# Substitutions in a minibinder against a Nudix hydrolase domain-containing protein

Our target was a Nudix hydrolase domain-containing protein from Actinomycetes.

Target sequence: MSGLDENEWPVDADGYPHRQAARVILFDENGRLLLAKGHDRDQPERQWWFTIGGGIMEGENPAEAACRELFEETGIVLEPDALVGPVIYREATFDFLSITAKQDEWFFIAHTQRVTLNNDGWTDLERDVIDEQRWWDLDELAQRALNGEVYPLNLANLAQSWVNGWDGQLHRIRESSACQGSAEE

Starting minibinder: GPITLSGAKRLGEEALKALLAVSDKHGTTDEVQEMYSALHEAIVQYRGIKRAVQRAGRPPTPEQQRRLDELASIERGVLRRASEALARQ

Computed backbone of the complex, before any changes:
């Protein structure tokens, strides 16, 4: 198997592993954004920053999935009704060395107090895909996105426009990009 | 029977849902915080075992299975405590 769980990534009508996912654009009290850094296990030199999130499970709506993934990856607890959105719907195509996979992603906005990040609770095995989590200043993040190291590619600009509130307009994105932690879980 | 990987994941999801309901109804007490922390640690360890099993392409070893059963016991404990808290008025 190409490293994707068939139960998480059912094959679609075109023959691609294809899942639904939910993501959280999480701001701290200073307007910084929480992102994770990951790498492609097949191409370990390729690294990128992405929002917290992952696959939507049977019996979950997207907001519930976003909250669950946030808790699983960080220990941060938010209720689904604390989320705003969805604010982005992203259709992503991931090209790994061995497979091409697709993910449809629903992004939500949330706010929390800044949390000291550490991975003391992660096992050595958990670290295989997630290298780091960090609160990012949005101006700095925009500079890194010029090199294609942040996904979605326009994330810093979109997040900047929403720091003080969402305008109510769903932003739709279609991107062909490296995996941003889809293989993590 | 022994817990499966999918069973442990489902149990963790059920426990989290119950804890969220407790927080919504009664607030986040010290007891609830302890339960969130225990659940999060179990989930992290579960994900490590899942990756190791998937990488190996074989069923869990006896040691991995023992650890999965221990994690499932923690998850069941959280679920039971949360359910009892939800039943209180």
């Amino acid at each position: 198997m190409s490293g994707l769980d068939e139960n998480e990534w059912p094959v679609d009508a075109d023959g691609y592993p294809h899942r639904q996912a939910a993501r959280v654009i999480l701001f701290d009290e200073n307007g910084r954004l929480l992102l994770a850094k990951g790498h492609d296990r097949d191409q370990p030199e390729r690294q990128w920053w992405f929002t917290i999130g992952g696959g939507i499970m049977e019996g979950e709506n997207p907001a519930e999935a976003a909250c669950r993934e946030l808790f699983e990856e960080t220990g941060i607890v938010l209720e689904p009704d604390a989320l705003v959105g969805p604010v982005i719907y992203r259709e992503a195509t991931f090209d790994f060395l061995s497979i091409t996979a697709k993910q449809d992603e629903w992004f939500f906005i949330a706010h929390t107090q800044r949390v000291t990040l550490n991975n003391d609770g992660w096992t050595d095995l958990e670290r295989d895909v997630i290298d780091e989590q960090r609160w990012w200043d949005l101006d700095e993040l925009a500079q890194r996105a010029l090199n294609g190291e942040v996904y979605p590619l326009n994330l810093a600009n979109l997040a900047q426009s929403w720091v003080n509130g969402w305008d109510g307009q769903l932003h739709r994105i279609r991107e062909s990009s490296a995996c941003q932690g889809s293989a993590e879980e | 029977g022994p817990i499966t990987l999918s069973g442990a994941k489902r149990l963790g999801e059920e426990a989290l849902k119950a804890l969220l309901a407790v927080s919504d109804k009664h607030g986040t007490t010290d007891e609830v915080q302890e339960m969130y922390s225990a659940l999060h640690e179990a989930i992290v360890q579960y994900r490590g075992i899942k990756r190791a099993v998937q990488r190996a392409g074989r069923p869990p070893t006896p040691e991995q299975q023992r650890r999965l059963d221990e994690l499932a016991s923690i998850e069941r404990g959280v679920l039971r405590r949360a359910s009892e808290a939800l039943a209180r008025q």

All the structures and binding outcomes here were computed rather than measured.

## Val44→Tyr

In the binder's second helix, Val44→Tyr was predicted to be severely damaging. Valine had rested against the target's Gly121 and Trp122, whereas the tyrosine variant could not be placed reliably. Perhaps a spot that accommodated a small branched side chain had no room for an aromatic ring.

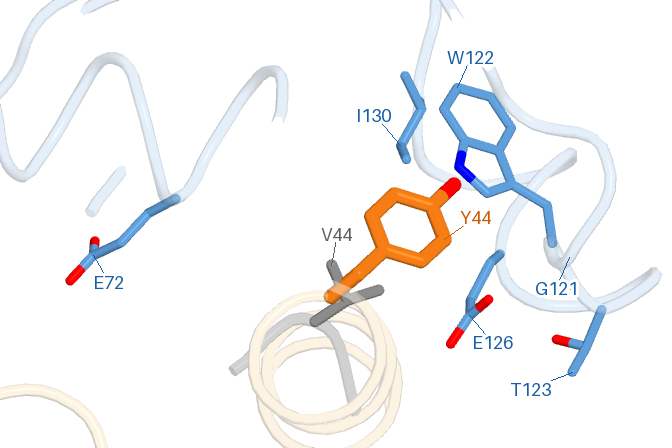
Val44→Tyr, with the old side chain in gray, the new one in orange and target residues, including Gly121 and Trp122, in blue. Here and below, any dashes link polar atoms that lie close in one sampled model; only those that persist from model to model count as bonds in the text.

## Arg47→Asn

One helical turn along, Arg47→Asn was predicted to be damaging. Arginine had only grazed the target, mostly at glutamates such as Glu72 and Glu73, and with asparagine the binding mode became uncertain. A long, positive side chain probably suited those acidic surroundings better than a short, neutral one.

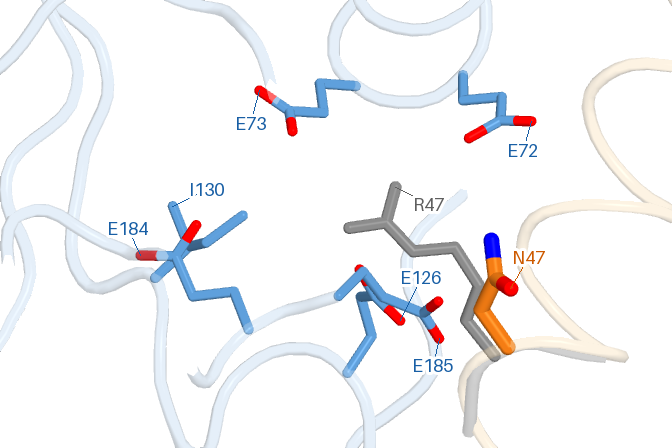
Arg47→Asn, overlaid on the baseline's pose, with target residues including Glu72, Glu73 and Glu126.

## Asp24→Arg

The prediction for Asp24→Arg, in the first helix, was strongly advantageous. Aspartate had scarcely reached the target's Glu79, which carried the same charge. Arginine lay against that glutamate and formed a salt bridge, so added reach and opposite charge offered a likely explanation. This variant replaced the starting design as our baseline.

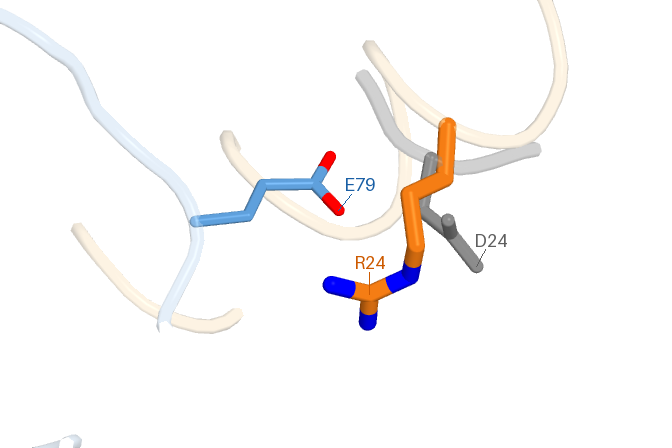
Asp24→Arg beside the target's Glu79.

## Tyr36→Ala

Back in the second helix, Tyr36→Ala was predicted to be damaging. The tyrosine had covered the target's Phe71 and Val77; alanine hardly met either, and the binder adopted a different pose. The large ring apparently helped seat the helix on this hydrophobic patch.

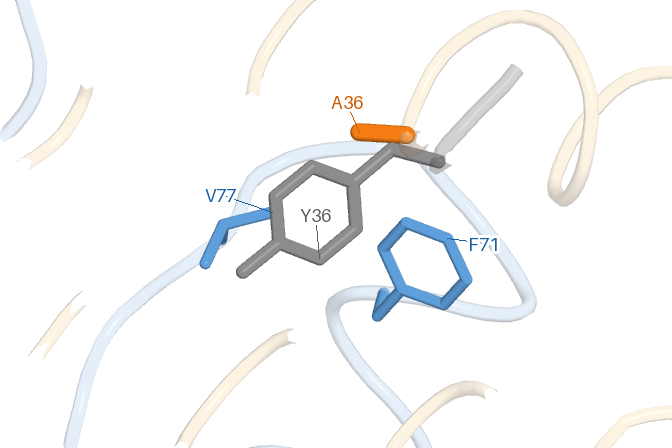
Tyr36→Ala with the target's Phe71 and Val77.

## Glu13→Asp

Shortening a first-helix side chain with Glu13→Asp was also predicted to be damaging. Glutamate had leaned on the target's Met57 and Arg68. Aspartate kept Met57, lost Arg68 and sat near the target's Glu72, where it may have been repelled. The pose shifted, bringing binder Pro2 onto target Tyr151 and binder Ile3 onto target Trp9 and Phe94, but these additions evidently did not compensate.

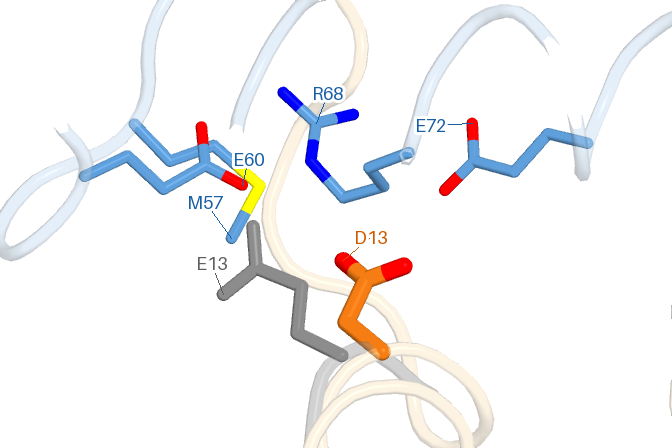
Glu13→Asp among the target's Met57, Glu60, Arg68 and Glu72.

## Leu39→Glu

Leu39→Glu, in the second helix, came out as highly damaging in the prediction. Leucine had made a hydrophobic contact with the target's Phe71, and glutamate left no dependable model of the complex. Burying a carboxylate against that ring would presumably have stripped away water without supplying a polar partner.

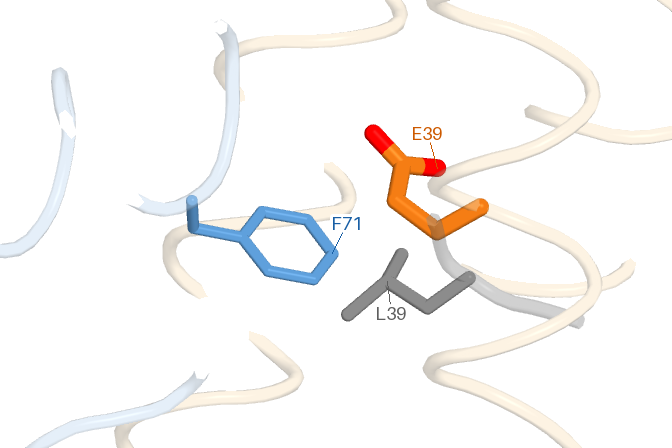
Leu39→Glu next to the target's Phe71.

## Arg24→Leu

In the first helix, Arg24→Leu was predicted to be very damaging. Leucine could not replace the salt bridge to the target's Glu79, and the binder's placement became uncertain. With both aspartate and leucine well behind arginine, the benefit seemed to come from supplying a positive partner, beyond merely removing an acid.

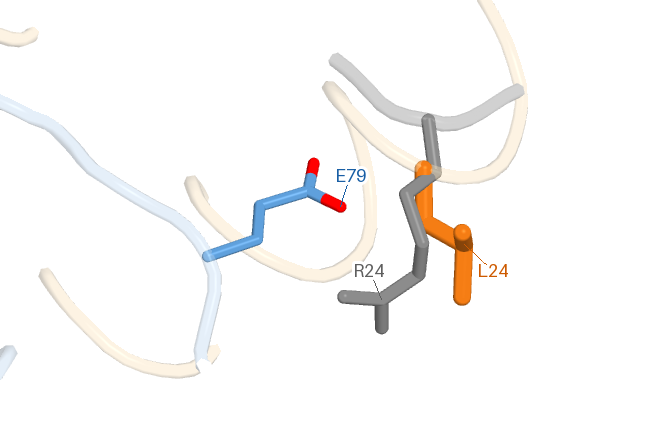
Arg24→Leu with the target's Glu79.

## Leu39→Ile

The second-helix substitution Leu39→Ile was predicted to be severely damaging. Leucine had sat against the target's Phe71, yet its isomer gave no convincing bound arrangement. Because isoleucine is similarly hydrophobic but branches closer to the backbone, this suggested that shape mattered as well as polarity.

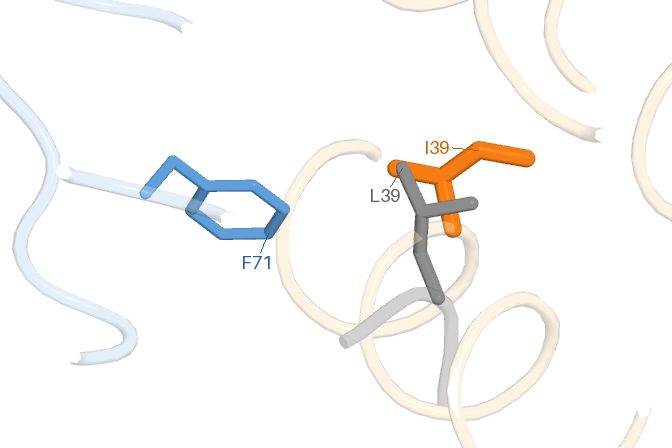
Leu39→Ile beside the target's Phe71.

## Lys9→Phe

In the loop preceding the first helix, Lys9→Phe was predicted to be damaging. Both side chains touched the target's Met57, and phenylalanine even removed a like charge near the target's Arg68. Those contacts did not explain the loss, although lysine may have been attracted to nearby target glutamates.

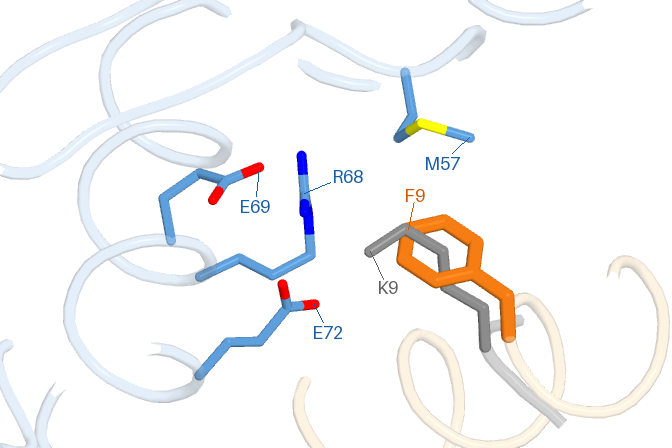
Lys9→Phe with the target's Met57, Arg68, Glu69 and Glu72.

## Ser83→Arg

Over in the third helix, Ser83→Arg was predicted to be advantageous. Neither residue made a consistent contact with the target, so the interface offered no direct explanation. An effect on helix stability or overall charge was possible. Arg83 joined Arg24 in the baseline.

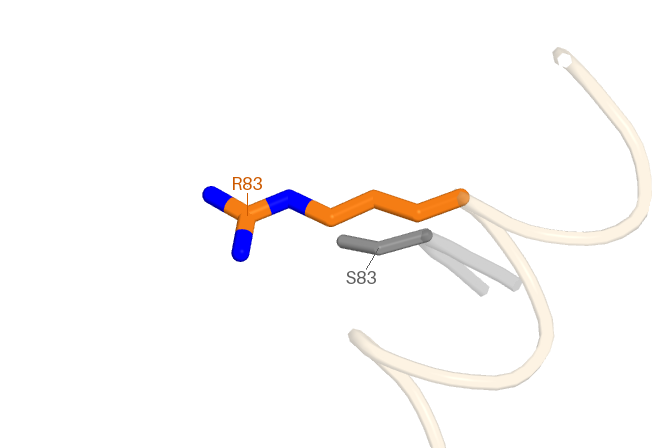
Ser83→Arg, with no target residue near enough to be drawn.

## Leu39→Ile with Arg83 present

On this new baseline, Leu39→Ile was again predicted to be highly damaging. Isoleucine kept contact with the target's Phe71, but the binder moved and lost salt bridges from its Lys9 to target Glu72 and from its Arg47 to target Glu73. Leucine's shape may therefore have helped align charged partners elsewhere.

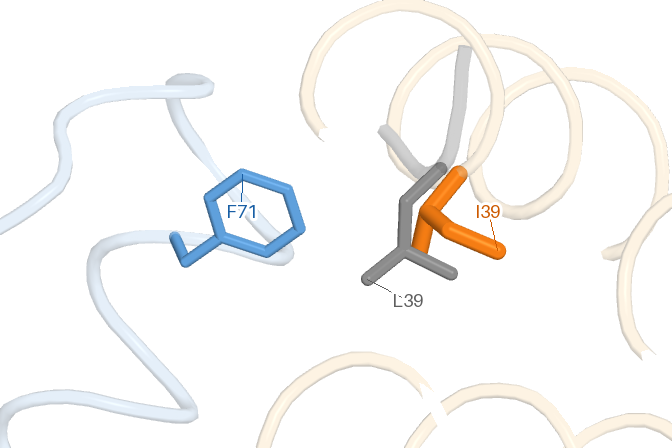
Leu39→Ile and the target's Phe71.

## Arg47→Ser

For Arg47→Ser, in the second helix, the prediction was strongly damaging. In this baseline, arginine formed salt bridges with the target's Glu72 and Glu73, and it touched the target's Glu185 and hydrogen-bonded to its backbone. Serine held no lasting contact, and the pose shifted. Like asparagine, it presumably lacked the length and charge for this acidic patch.

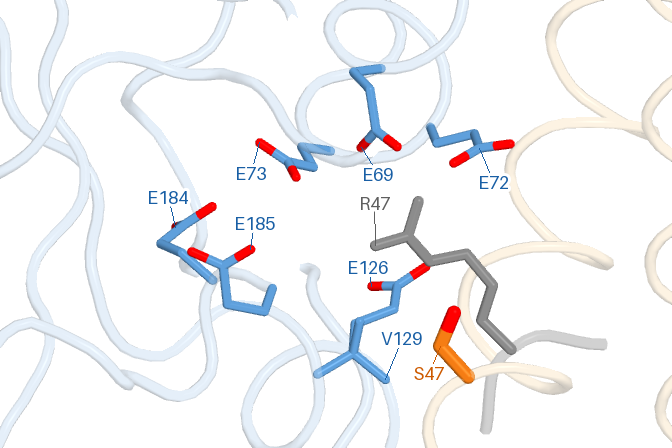
Arg47→Ser with target residues including Glu72, Glu73 and Glu185.

## Leu39→Arg

In the same helix, Leu39→Arg was predicted to be very damaging. With arginine replacing the leucine that met the target's Phe71, no trustworthy pose emerged. An acid, a base and an isomer had now all fallen far short, pointing to a closely fitted nonpolar contact.

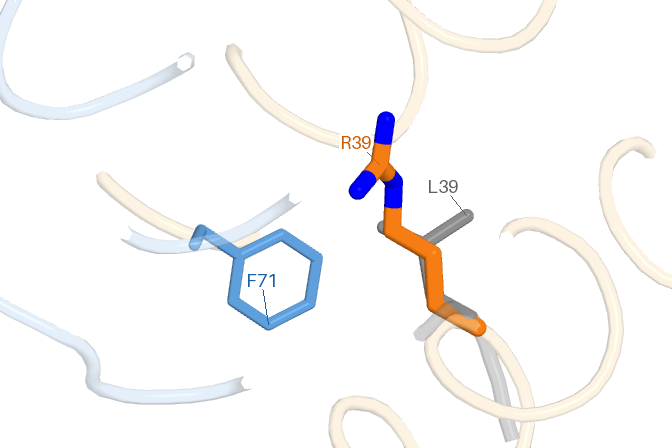
Leu39→Arg, overlaid on the baseline's pose, with the target's Phe71.

## Lys9→Glu

Reversing a loop charge with Lys9→Glu was predicted to be damaging. In this baseline, lysine touched the target's Met57 and formed a salt bridge with its Glu72, despite lying near its Arg68. Glutamate lost the bridge and only brushed Met57, while binder Glu13 gained a contact with target Glu60. Together with the phenylalanine variant, this suggested that positive charge was useful here.

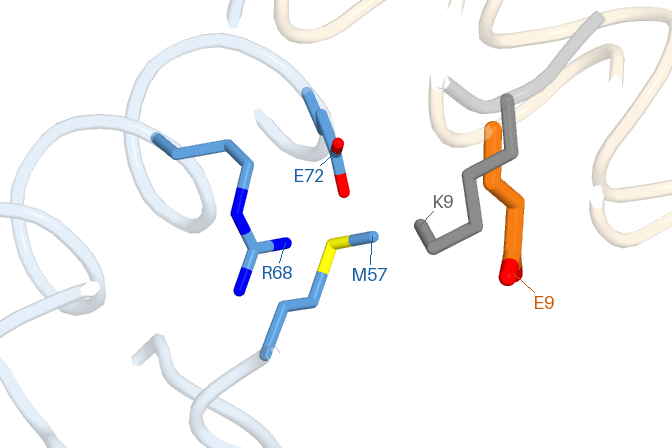
Lys9→Glu near the target's Met57, Arg68 and Glu72.

## Glu13→Ala

Glu13→Ala, in the first helix, was predicted to be advantageous. Alanine gave up most of glutamate's contact with the target's Met57 and Arg68. As the pose adjusted, binder Arg10 settled against Met57, while binder Arg47 lost its bridge to target Glu73. That trade did not clearly explain the gain, but given the aspartate result, removing an acid near a glutamate-rich surface may have helped. Ala13 was carried into the baseline.

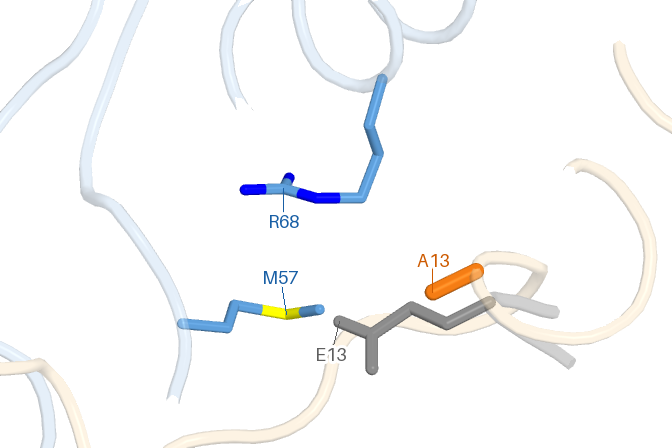
Glu13→Ala with the target's Met57 and Arg68.

## Arg10→Leu

The loop substitution Arg10→Leu was predicted to be tolerated, with little overall change. Leucine kept the contact with the target's Met57 in a shifted pose, but lost salt bridges to its Glu8, Glu69 and Glu72. Arginine had also been near the target's Arg19 and Arg68, so lost attraction and relieved repulsion may have balanced out. The baseline kept Arg10.

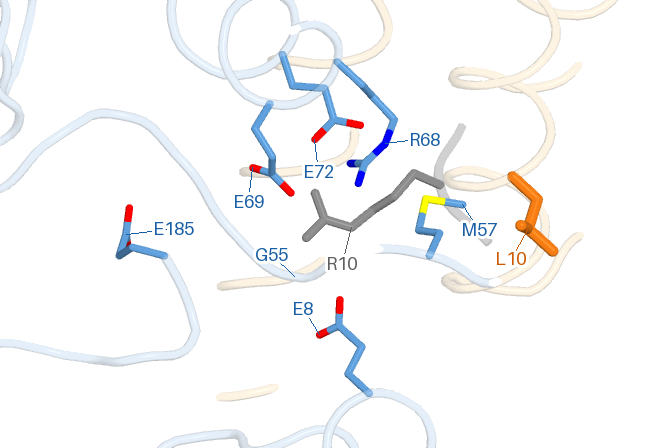
Arg10→Leu among target residues including Glu8, Met57, Arg68, Glu69 and Glu72.

## Ala13→Leu

In the first helix, Ala13→Leu was predicted to be essentially neutral. Leucine reached the target's Met57, Glu60 and Arg68, where alanine had made little contact. The pose shifted, with binder Arg10 hydrogen-bonding to the backbone of target Glu58 and binder Arg47 regaining its bridge to target Glu73. The extra contacts brought no clear benefit, suggesting that avoiding an acid mattered more than size. Ala13 stayed.

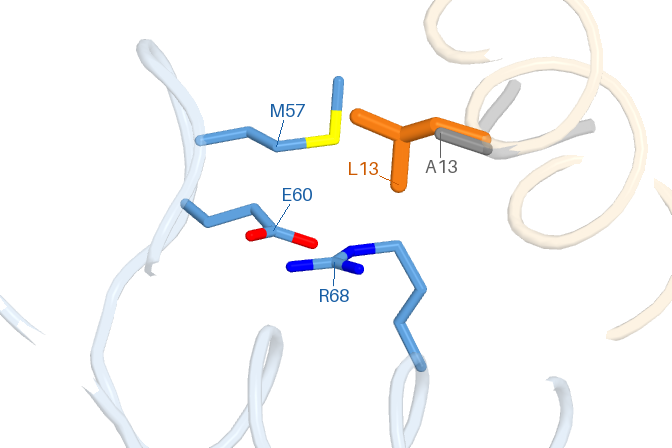
Ala13→Leu with the target's Met57, Glu60 and Arg68.

## Glu13→Ala/Asp24→Arg/Ser83→Arg

The best design carried Glu13→Ala/Asp24→Arg/Ser83→Arg. That combination was predicted to be strongly advantageous over the start, and its interface was modelled with confidence.

Its sequence: GPITLSGAKRLGAEALKALLAVSRKHGTTDEVQEMYSALHEAIVQYRGIKRAVQRAGRPPTPEQQRRLDELASIERGVLRRAREALARQ

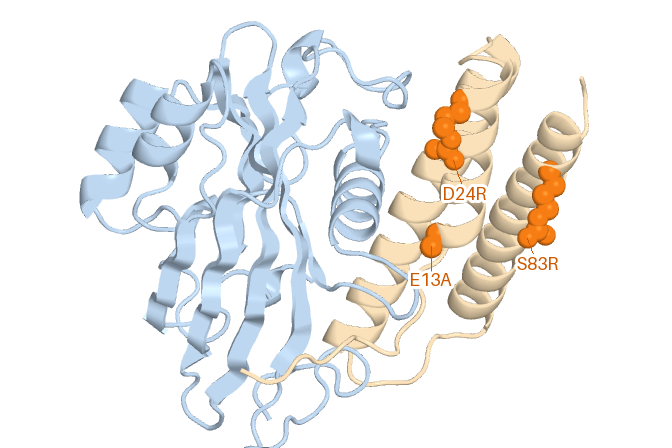
The whole complex, with the target in pale blue, the binder in pale orange and the Glu13→Ala/Asp24→Arg/Ser83→Arg side chains as orange spheres.

## What this target wanted from a binder

So what did the predictions favor? At the center, they favored a fitted hydrophobic surface over the target's Phe71, with a large ring at binder position 36 and specifically leucine at 39. In the best design, binder Leu16, His40 and Ile43 shared that patch, and His40 hydrogen-bonded to the target's backbone. The binder's Thr4, Ser6 and Gly7 added backbone-to-backbone hydrogen bonds, although none of these additional positions was tested.

Around that center, the predictions favored long, positive side chains: binder Arg24 facing target Glu79, and binder Arg47 and Lys9 near target Glu72. They also preferred alanine or leucine at binder position 13 and, for unclear reasons, arginine at 83, while position 10 accepted arginine or leucine.

The binder changes to avoid, by these predictions, were acids at 9, 13, 24 or 39, phenylalanine at 9, leucine at 24, isoleucine or arginine at 39, tyrosine at 44, and short side chains at 36 or 47.